Q: The target is bacterial cytidylate kinase: MKDQIVPVITIDGPSGAGKGTIAQMLALDLEWNILDSGALYRTLAYFMLENGIALKDFNKKKDYIHKNFLVKFDPGIIGEPVKVIFNNKDITSKVRTEEIAKKTSDLAADPIIRDFIKPCQRDFKKPPGLIADGRDMGTVIFKDAEHKIFLTASSQERAKRRQTQLKRQGSEVNMRLLLQELEERDRKDTEREHSPLKPADSSIIIDTSNLEPEGVIKEIKKFI

The starting nanobody is: EVQLVESGGGLVQPGGSLTLSCAASGFTYPPYMMAWYRQAPGKKRELVAGINLSGKTGYADSVKGRFTISRDNAKNSVYLQMNSLRAEDTAVYYCAAYVYDPRVAIVLAYWGQGTLVTVSS

Folding the sequences together gives this model.
Amino acid sequence: MKDQIVPVITIDGPSGAGKGTIAQMLALDLEWNILDSGALYRTLAYFMLENGIALKDFNKKKDYIHKNFLVKFDPGIIGEPVKVIFNNKDITSKVRTEEIAKKTSDLAADPIIRDFIKPCQRDFKKPPGLIADGRDMGTVIFKDAEHKIFLTASSQERAKRRQTQLKRQGSEVNMRLLLQELEERDRKDTEREHSPLKPADSSIIIDTSNLEPEGVIKEIKKFI
Amino acid sequence: EVQLVESGGGLVQPGGSLTLSCAASGFTYPPYMMAWYRQAPGKKRELVAGINLSGKTGYADSVKGRFTISRDNAKNSVYLQMNSLRAEDTAVYYCAAYVYDPRVAIVLAYWGQGTLVTVSS
Repeated sequence: MKDQIVPVITIDGPSGAGKGTIAQMLALDLEWNILDSGALYRTLAYFMLENGIALKDFNKKKDYIHKNFLVKFDPGIIGEPVKVIFNNKDITSKVRTEEIAKKTSDLAADPIIRDFIKPCQRDFKKPPGLIADGRDMGTVIFKDAEHKIFLTASSQERAKRRQTQLKRQGSEVNMRLLLQELEERDRKDTEREHSPLKPADSSIIIDTSNLEPEGVIKEIKKFI
Repeated sequence: EVQLVESGGGLVQPGGSLTLSCAASGFTYPPYMMAWYRQAPGKKRELVAGINLSGKTGYADSVKGRFTISRDNAKNSVYLQMNSLRAEDTAVYYCAAYVYDPRVAIVLAYWGQGTLVTVSS
């Protein structure tokens, strides 16, 4: 078991490039496991808030957190978010609030948090394979992945896709506020000293501008 | 200041061959990936072939086995050898380069003006 090669496809890119949908579609098509790295951080933020654990106290509580931080992802169905299962409970909607998003941004920037999360992320690498969705999956977490995909799209196209997604889920959000949120998140990811957002040297770049998700999958498959 | 200039397009009979070239200049950083796209009238632009820094290639199913992409990093050039051409290969072919600029930490796409390939009897 330990000597078996487990294939990994990494999907990295900025917010709103369609990573989540593409990772979900690939995981369903290949019947592989999925890692939603952003949702993993959101789940840690949720856990810390529910247990009253402040960031300053993280190291003190590290063993407690490690013992109780059990996360699974289910690709679910296309058109809905990847499901987040925490301690056998579906918390998908609970980790997608604005409060959690703000907390998650601060956690993801902290090197201590990122070092804690790294082994958790790597543990998702299990047969028959893994689709890893994130920002540093191909550069840091799964450096040896045979297929590394970096998705790109304009900021405006990314915001448009996000607005359409929220509308289908019954939410209305102002486009200007969505652009502002996406640009702020990208700026934080770009400016962080640890694990900056950039393509791996061996990445395949897929421009998702003017493509529907099925078209993006078709382009990815030209290289895998 | 970055320029991508395609050449090698033209009129060719079915079953014929062409080599497209793309000369790239003005880059501070080598492109992570160079690619050929094509657009037939009334159709969306599609990726035909791509090649990254490590030499990994990808092809559209419709051209697999007939087209070969190659890259000369010393010249910042990319080539598309097109064999066994068919009428459905008629399109404007565009060269693209994807460059990571570490000063602003984003991937930028640069496009050529296109070169017309016409395949007809």

A: All structures and outcomes here are computed by a structural model, so they are plausible predictions that no measurement has confirmed.

Q: With each chain numbered sequentially, what does Ser54Val in the binder's CDR2 do?

A: The variant is expected to be a much stronger binder and becomes the reference, the design to beat. Serine only grazes the target's Ser202, whereas valine rests against it, and the binder's Leu53 now meets the target's Asp201. The branched side chain probably helps seat the loop.

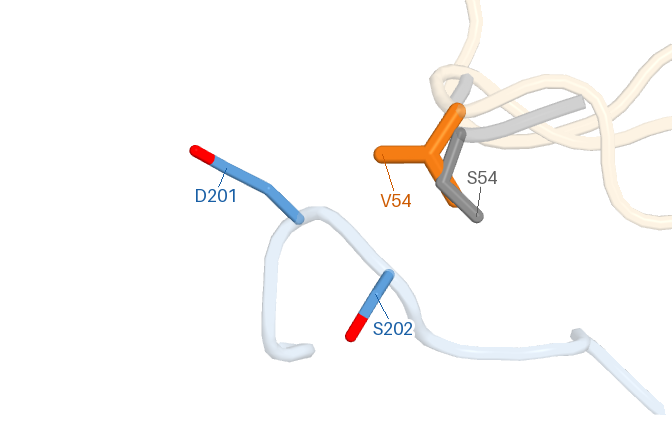
Ser54Val near target Asp201 and Ser202, with the old binder laid onto the new pose, the old side chain gray, the new one orange and target residues blue. Dashes in these pictures mark polar contacts in a single prediction; the text counts only contacts that most of the models share.

Q: What about Gly58Tyr, further along CDR2?

A: A much weaker binder is expected, so glycine stays. It lies at the edge of contact with the target's Lys222 and Phe223. The tyrosine variant cannot be placed reliably on the target, so crowding by the ring is only an inference.

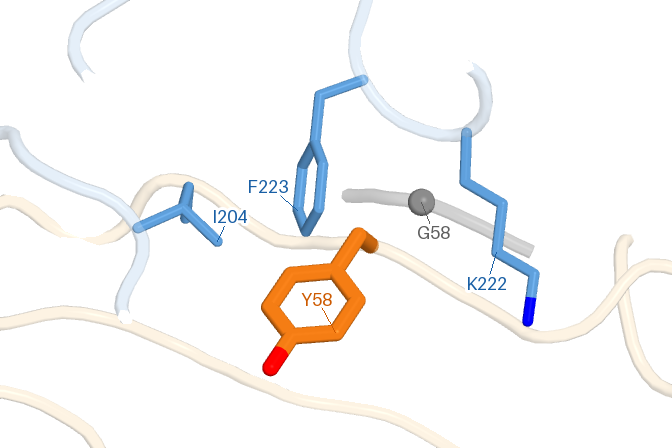
Gly58Tyr with target Ile204, Lys222 and Phe223.

Q: And Gly50His, at the start of that loop?

A: This too is expected to be a much weaker binder, and the reference stands. Gly50 just brushes the target's Phe223, and histidine leaves the binding arrangement uncertain. There may be too little room for a bulky side chain.

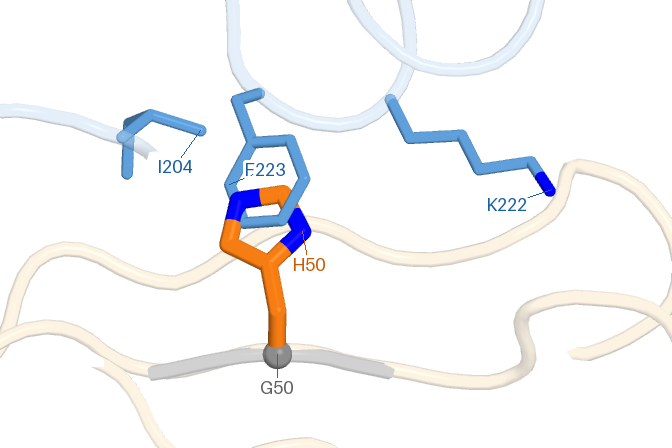
Gly50His laid onto the earlier design's pose, with target Ile204, Lys222 and Phe223.

Q: How does Leu53Phe in CDR2 fare?

A: It is expected to be a weaker binder, so leucine remains. Leucine lies against the target's Asp201, which phenylalanine scarcely contacts. Both are hydrophobic, but the flat ring seems to fit less well.

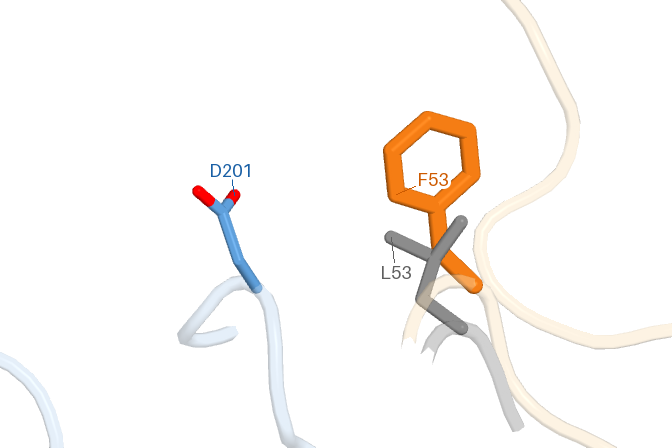
Leu53Phe beside target Asp201.

Q: What happens with Ile106Gln in CDR3?

A: This step is expected to give a stronger binder, and Gln106 joins Val54 in the reference. Isoleucine leans on the target's Leu179, while glutamine instead hydrogen-bonds to its Ser155 and Asp186. An amide can both donate and accept hydrogen bonds, which probably suits these polar partners.

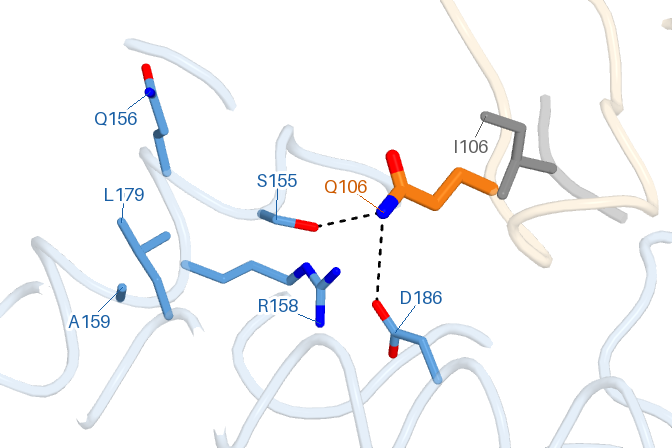
Ile106Gln among target residues including Ser155, Leu179 and Asp186.

Q: And next door, Ala105Ser?

A: Predicted binding is about the same, so alanine is kept. Both residues sit against the target's Thr190, and serine adds a hydrogen bond to it. The binder's Val54 also reaches the target's Asp201. The new bond may merely repay the cost of taking a hydroxyl out of water.

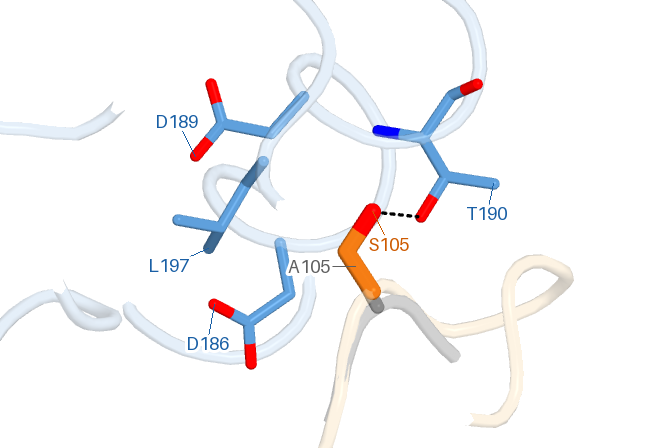
Ala105Ser with target Asp186, Asp189, Thr190 and Leu197.

Q: What does Tyr100Gln do in CDR3?

A: The variant is expected to bind about as well as the reference, which keeps tyrosine. Tyr100 covers the target's Leu197, Lys198 and Pro199 and hydrogen-bonds to the Leu197 backbone, while glutamine makes only glancing contacts. Elsewhere, the binder's Asn52 and Val54 gain contacts with the target's Ser202 and Asp201, respectively, and binder Tyr98 leaves target Asp207. The gains may offset the losses, but the contacts do not clearly explain the tie.

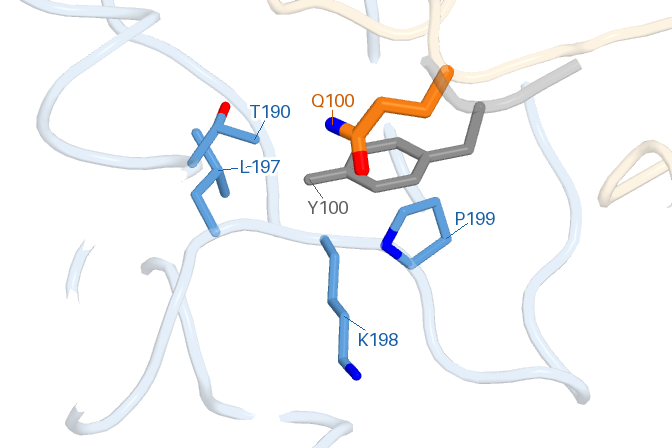
Tyr100Gln with target Thr190, Leu197, Lys198 and Pro199.

Q: How about Tyr32His in CDR1?

A: Neither a stronger nor a weaker binder is expected, and tyrosine stays. It rests on the target's Pro199, Ala200, Asp201 and Ile205. Histidine retains most of that packing and hydrogen-bonds to the target backbone at Ala200, Asp201 and Ser203, while binder Val54 picks up target Asp201. Either ring appears to serve this surface.

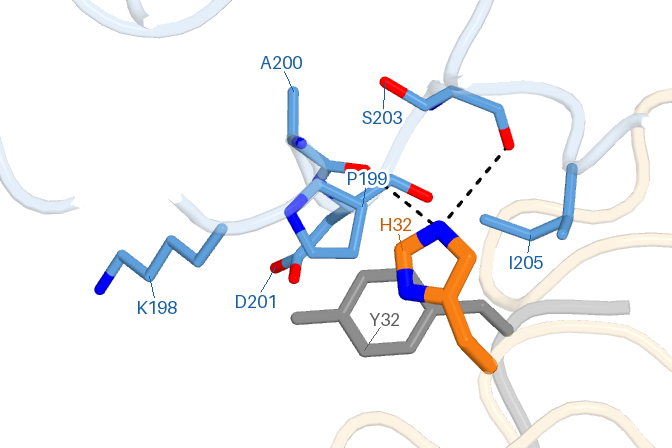
Tyr32His with target residues including Pro199, Ala200, Asp201, Ser203 and Ile205.

Q: What comes of Thr57Gln in CDR2?

A: Expected binding hardly moves, and the change is not kept. Both side chains only skim the target's Lys222 and Phe223, which may be why the swap matters little. The binder's Gln106 loses its hydrogen bond to the target's Ser155 without evident cost.

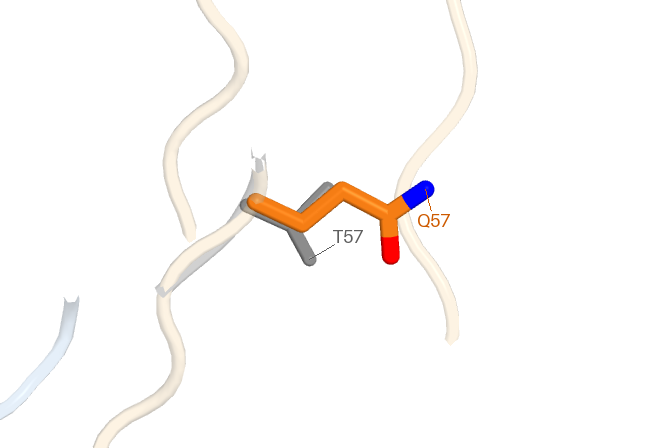
Thr57Gln, with no target residue near enough to be drawn.

Q: Back in CDR3, what about Tyr100Glu?

A: That is expected to be a weaker binder, so Tyr100 remains. Glutamate finds no lasting contact to replace tyrosine's hold on the target's Leu197 to Pro199. The binder's Tyr32 also loses the target's Ala200 and Asp201, although binder Val54 gains the latter. Since the similarly sized glutamine is tolerated, the negative charge is a likelier cause than the missing ring.

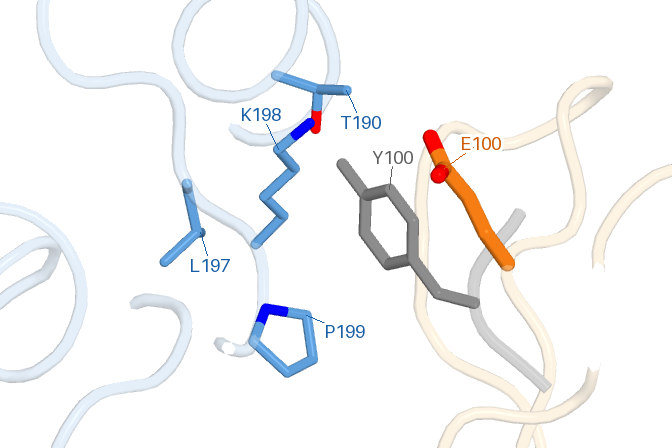
Tyr100Glu with target Thr190, Leu197, Lys198 and Pro199.

Q: And Asn52Met in CDR2?

A: The prediction is a weaker binder, leaving the reference as it is. Asparagine hydrogen-bonds to the target backbone at Ser202 and Ser203. Methionine keeps the contact with target Ile204 and adds Phe223, but cannot make those bonds, which probably explains the setback. The binder's Tyr32 also loses target Ala200 and Asp201, and binder Met33 loses target Phe223, though binder Tyr98 gains a hydrogen bond to target Asp207.

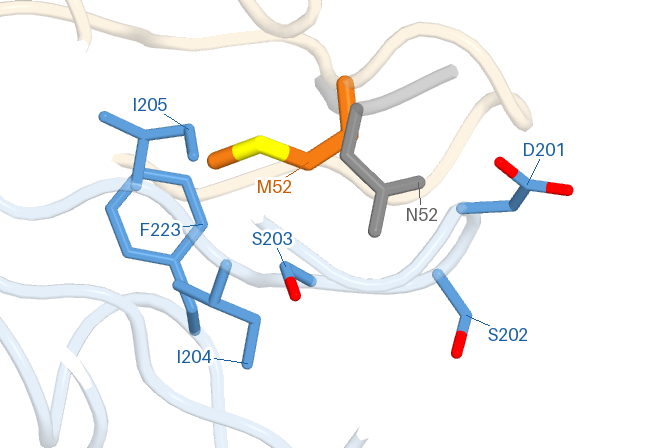
Asn52Met with target Asp201 through Ile205, and Phe223.

Q: What does Leu53Pro do in the same loop?

A: It is expected to make a weaker binder and is set aside. Proline gives up most of leucine's contact with the target's Asp201, as phenylalanine does. Both results suggest that this contact matters, and proline may also constrain the loop.

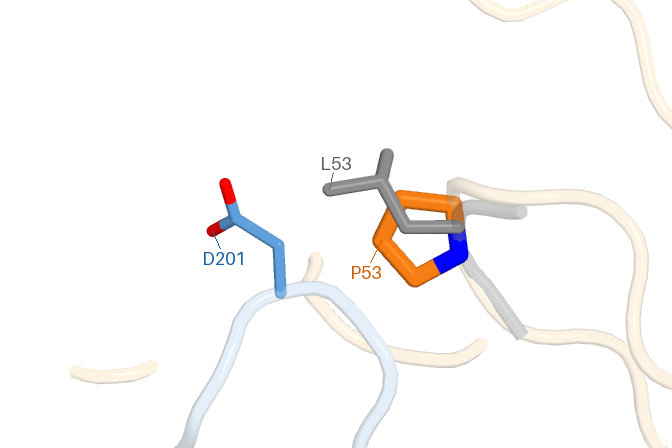
Leu53Pro beside target Asp201.

Q: How does Tyr98Phe in CDR3 compare?

A: A comparable binder is expected, so the reference holds. Tyrosine touches the target's Ile205 and Asp207, phenylalanine keeps only Ile205, and binder Val54 gains target Asp201. The hydroxyl appears dispensable.

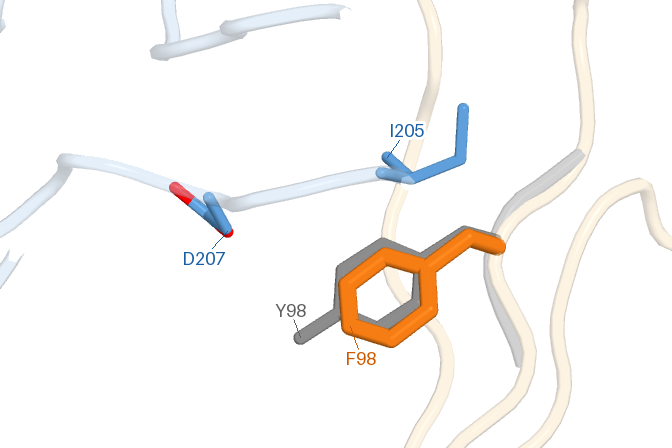
Tyr98Phe with target Ile205 and Asp207.

Q: And Ala109Thr, also in CDR3?

A: This variant is expected to be a stronger binder and becomes the reference. Alanine hardly reaches the target's Asp207, whereas threonine hydrogen-bonds to it, and binder Tyr98 gives up its contact there. The binder also gains a hydrogen bond from framework Tyr37 to target Glu219, and packing from Val54 onto target Asp201. Pairing a hydroxyl with a carboxylate probably helps, though these other shifts may contribute.

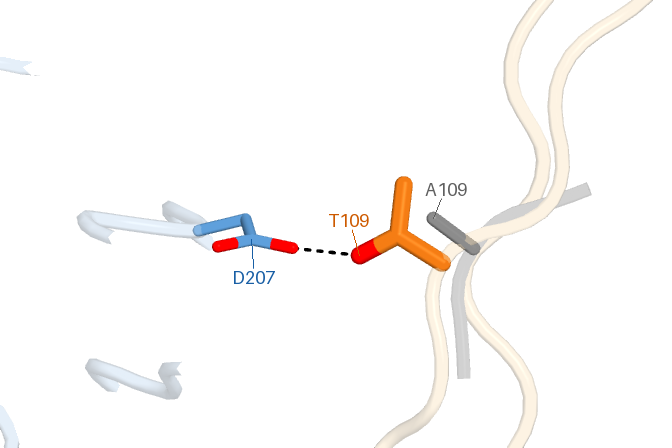
Ala109Thr beside target Asp207.

Q: Which design comes out best overall?

A: Ser54Val + Ile106Gln + Ala109Thr, which is expected to be a much stronger binder than the start and has a confidently modelled interface.

Its sequence is: EVQLVESGGGLVQPGGSLTLSCAASGFTYPPYMMAWYRQAPGKKRELVAGINLVGKTGYADSVKGRFTISRDNAKNSVYLQMNSLRAEDTAVYYCAAYVYDPRVAQVLTYWGQGTLVTVSS

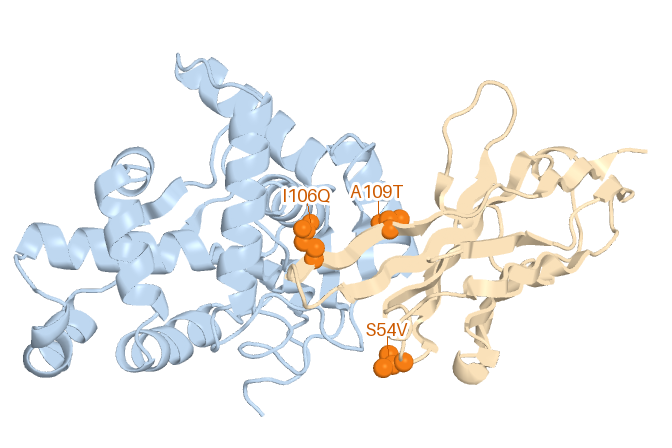
The final complex, with the target pale blue, the binder pale orange and the side chains of Ser54Val + Ile106Gln + Ala109Thr as orange spheres.

Q: What does this target want from a binder?

A: The predictions favor close packing along the target's Leu197 to Ile205 stretch. On the binder, that means valine at 54, leucine at 53, and rings at 32 and 98, where histidine and phenylalanine, respectively, also serve. Asn52 supplies a small amide that bonds to the target backbone. The binder's Met33 and Leu47 cover the target's Phe223, and the backbones of binder Leu47 and Tyr59 bond to target Lys222, though no step tests those positions.

They also favor neutral hydrogen-bond donors facing two of the target's acidic residues: binder Gln106 for Asp186 and Thr109 for Asp207. Extra hydrogen bonds do not always pay, as Ala105Ser and Tyr32His show.

The changes to avoid, by these predictions, are above all bulky rings in place of the binder's Gly50 and Gly58, followed by methionine at 52, phenylalanine or proline at 53, and glutamate at 100, where tyrosine and neutral glutamine do about equally well.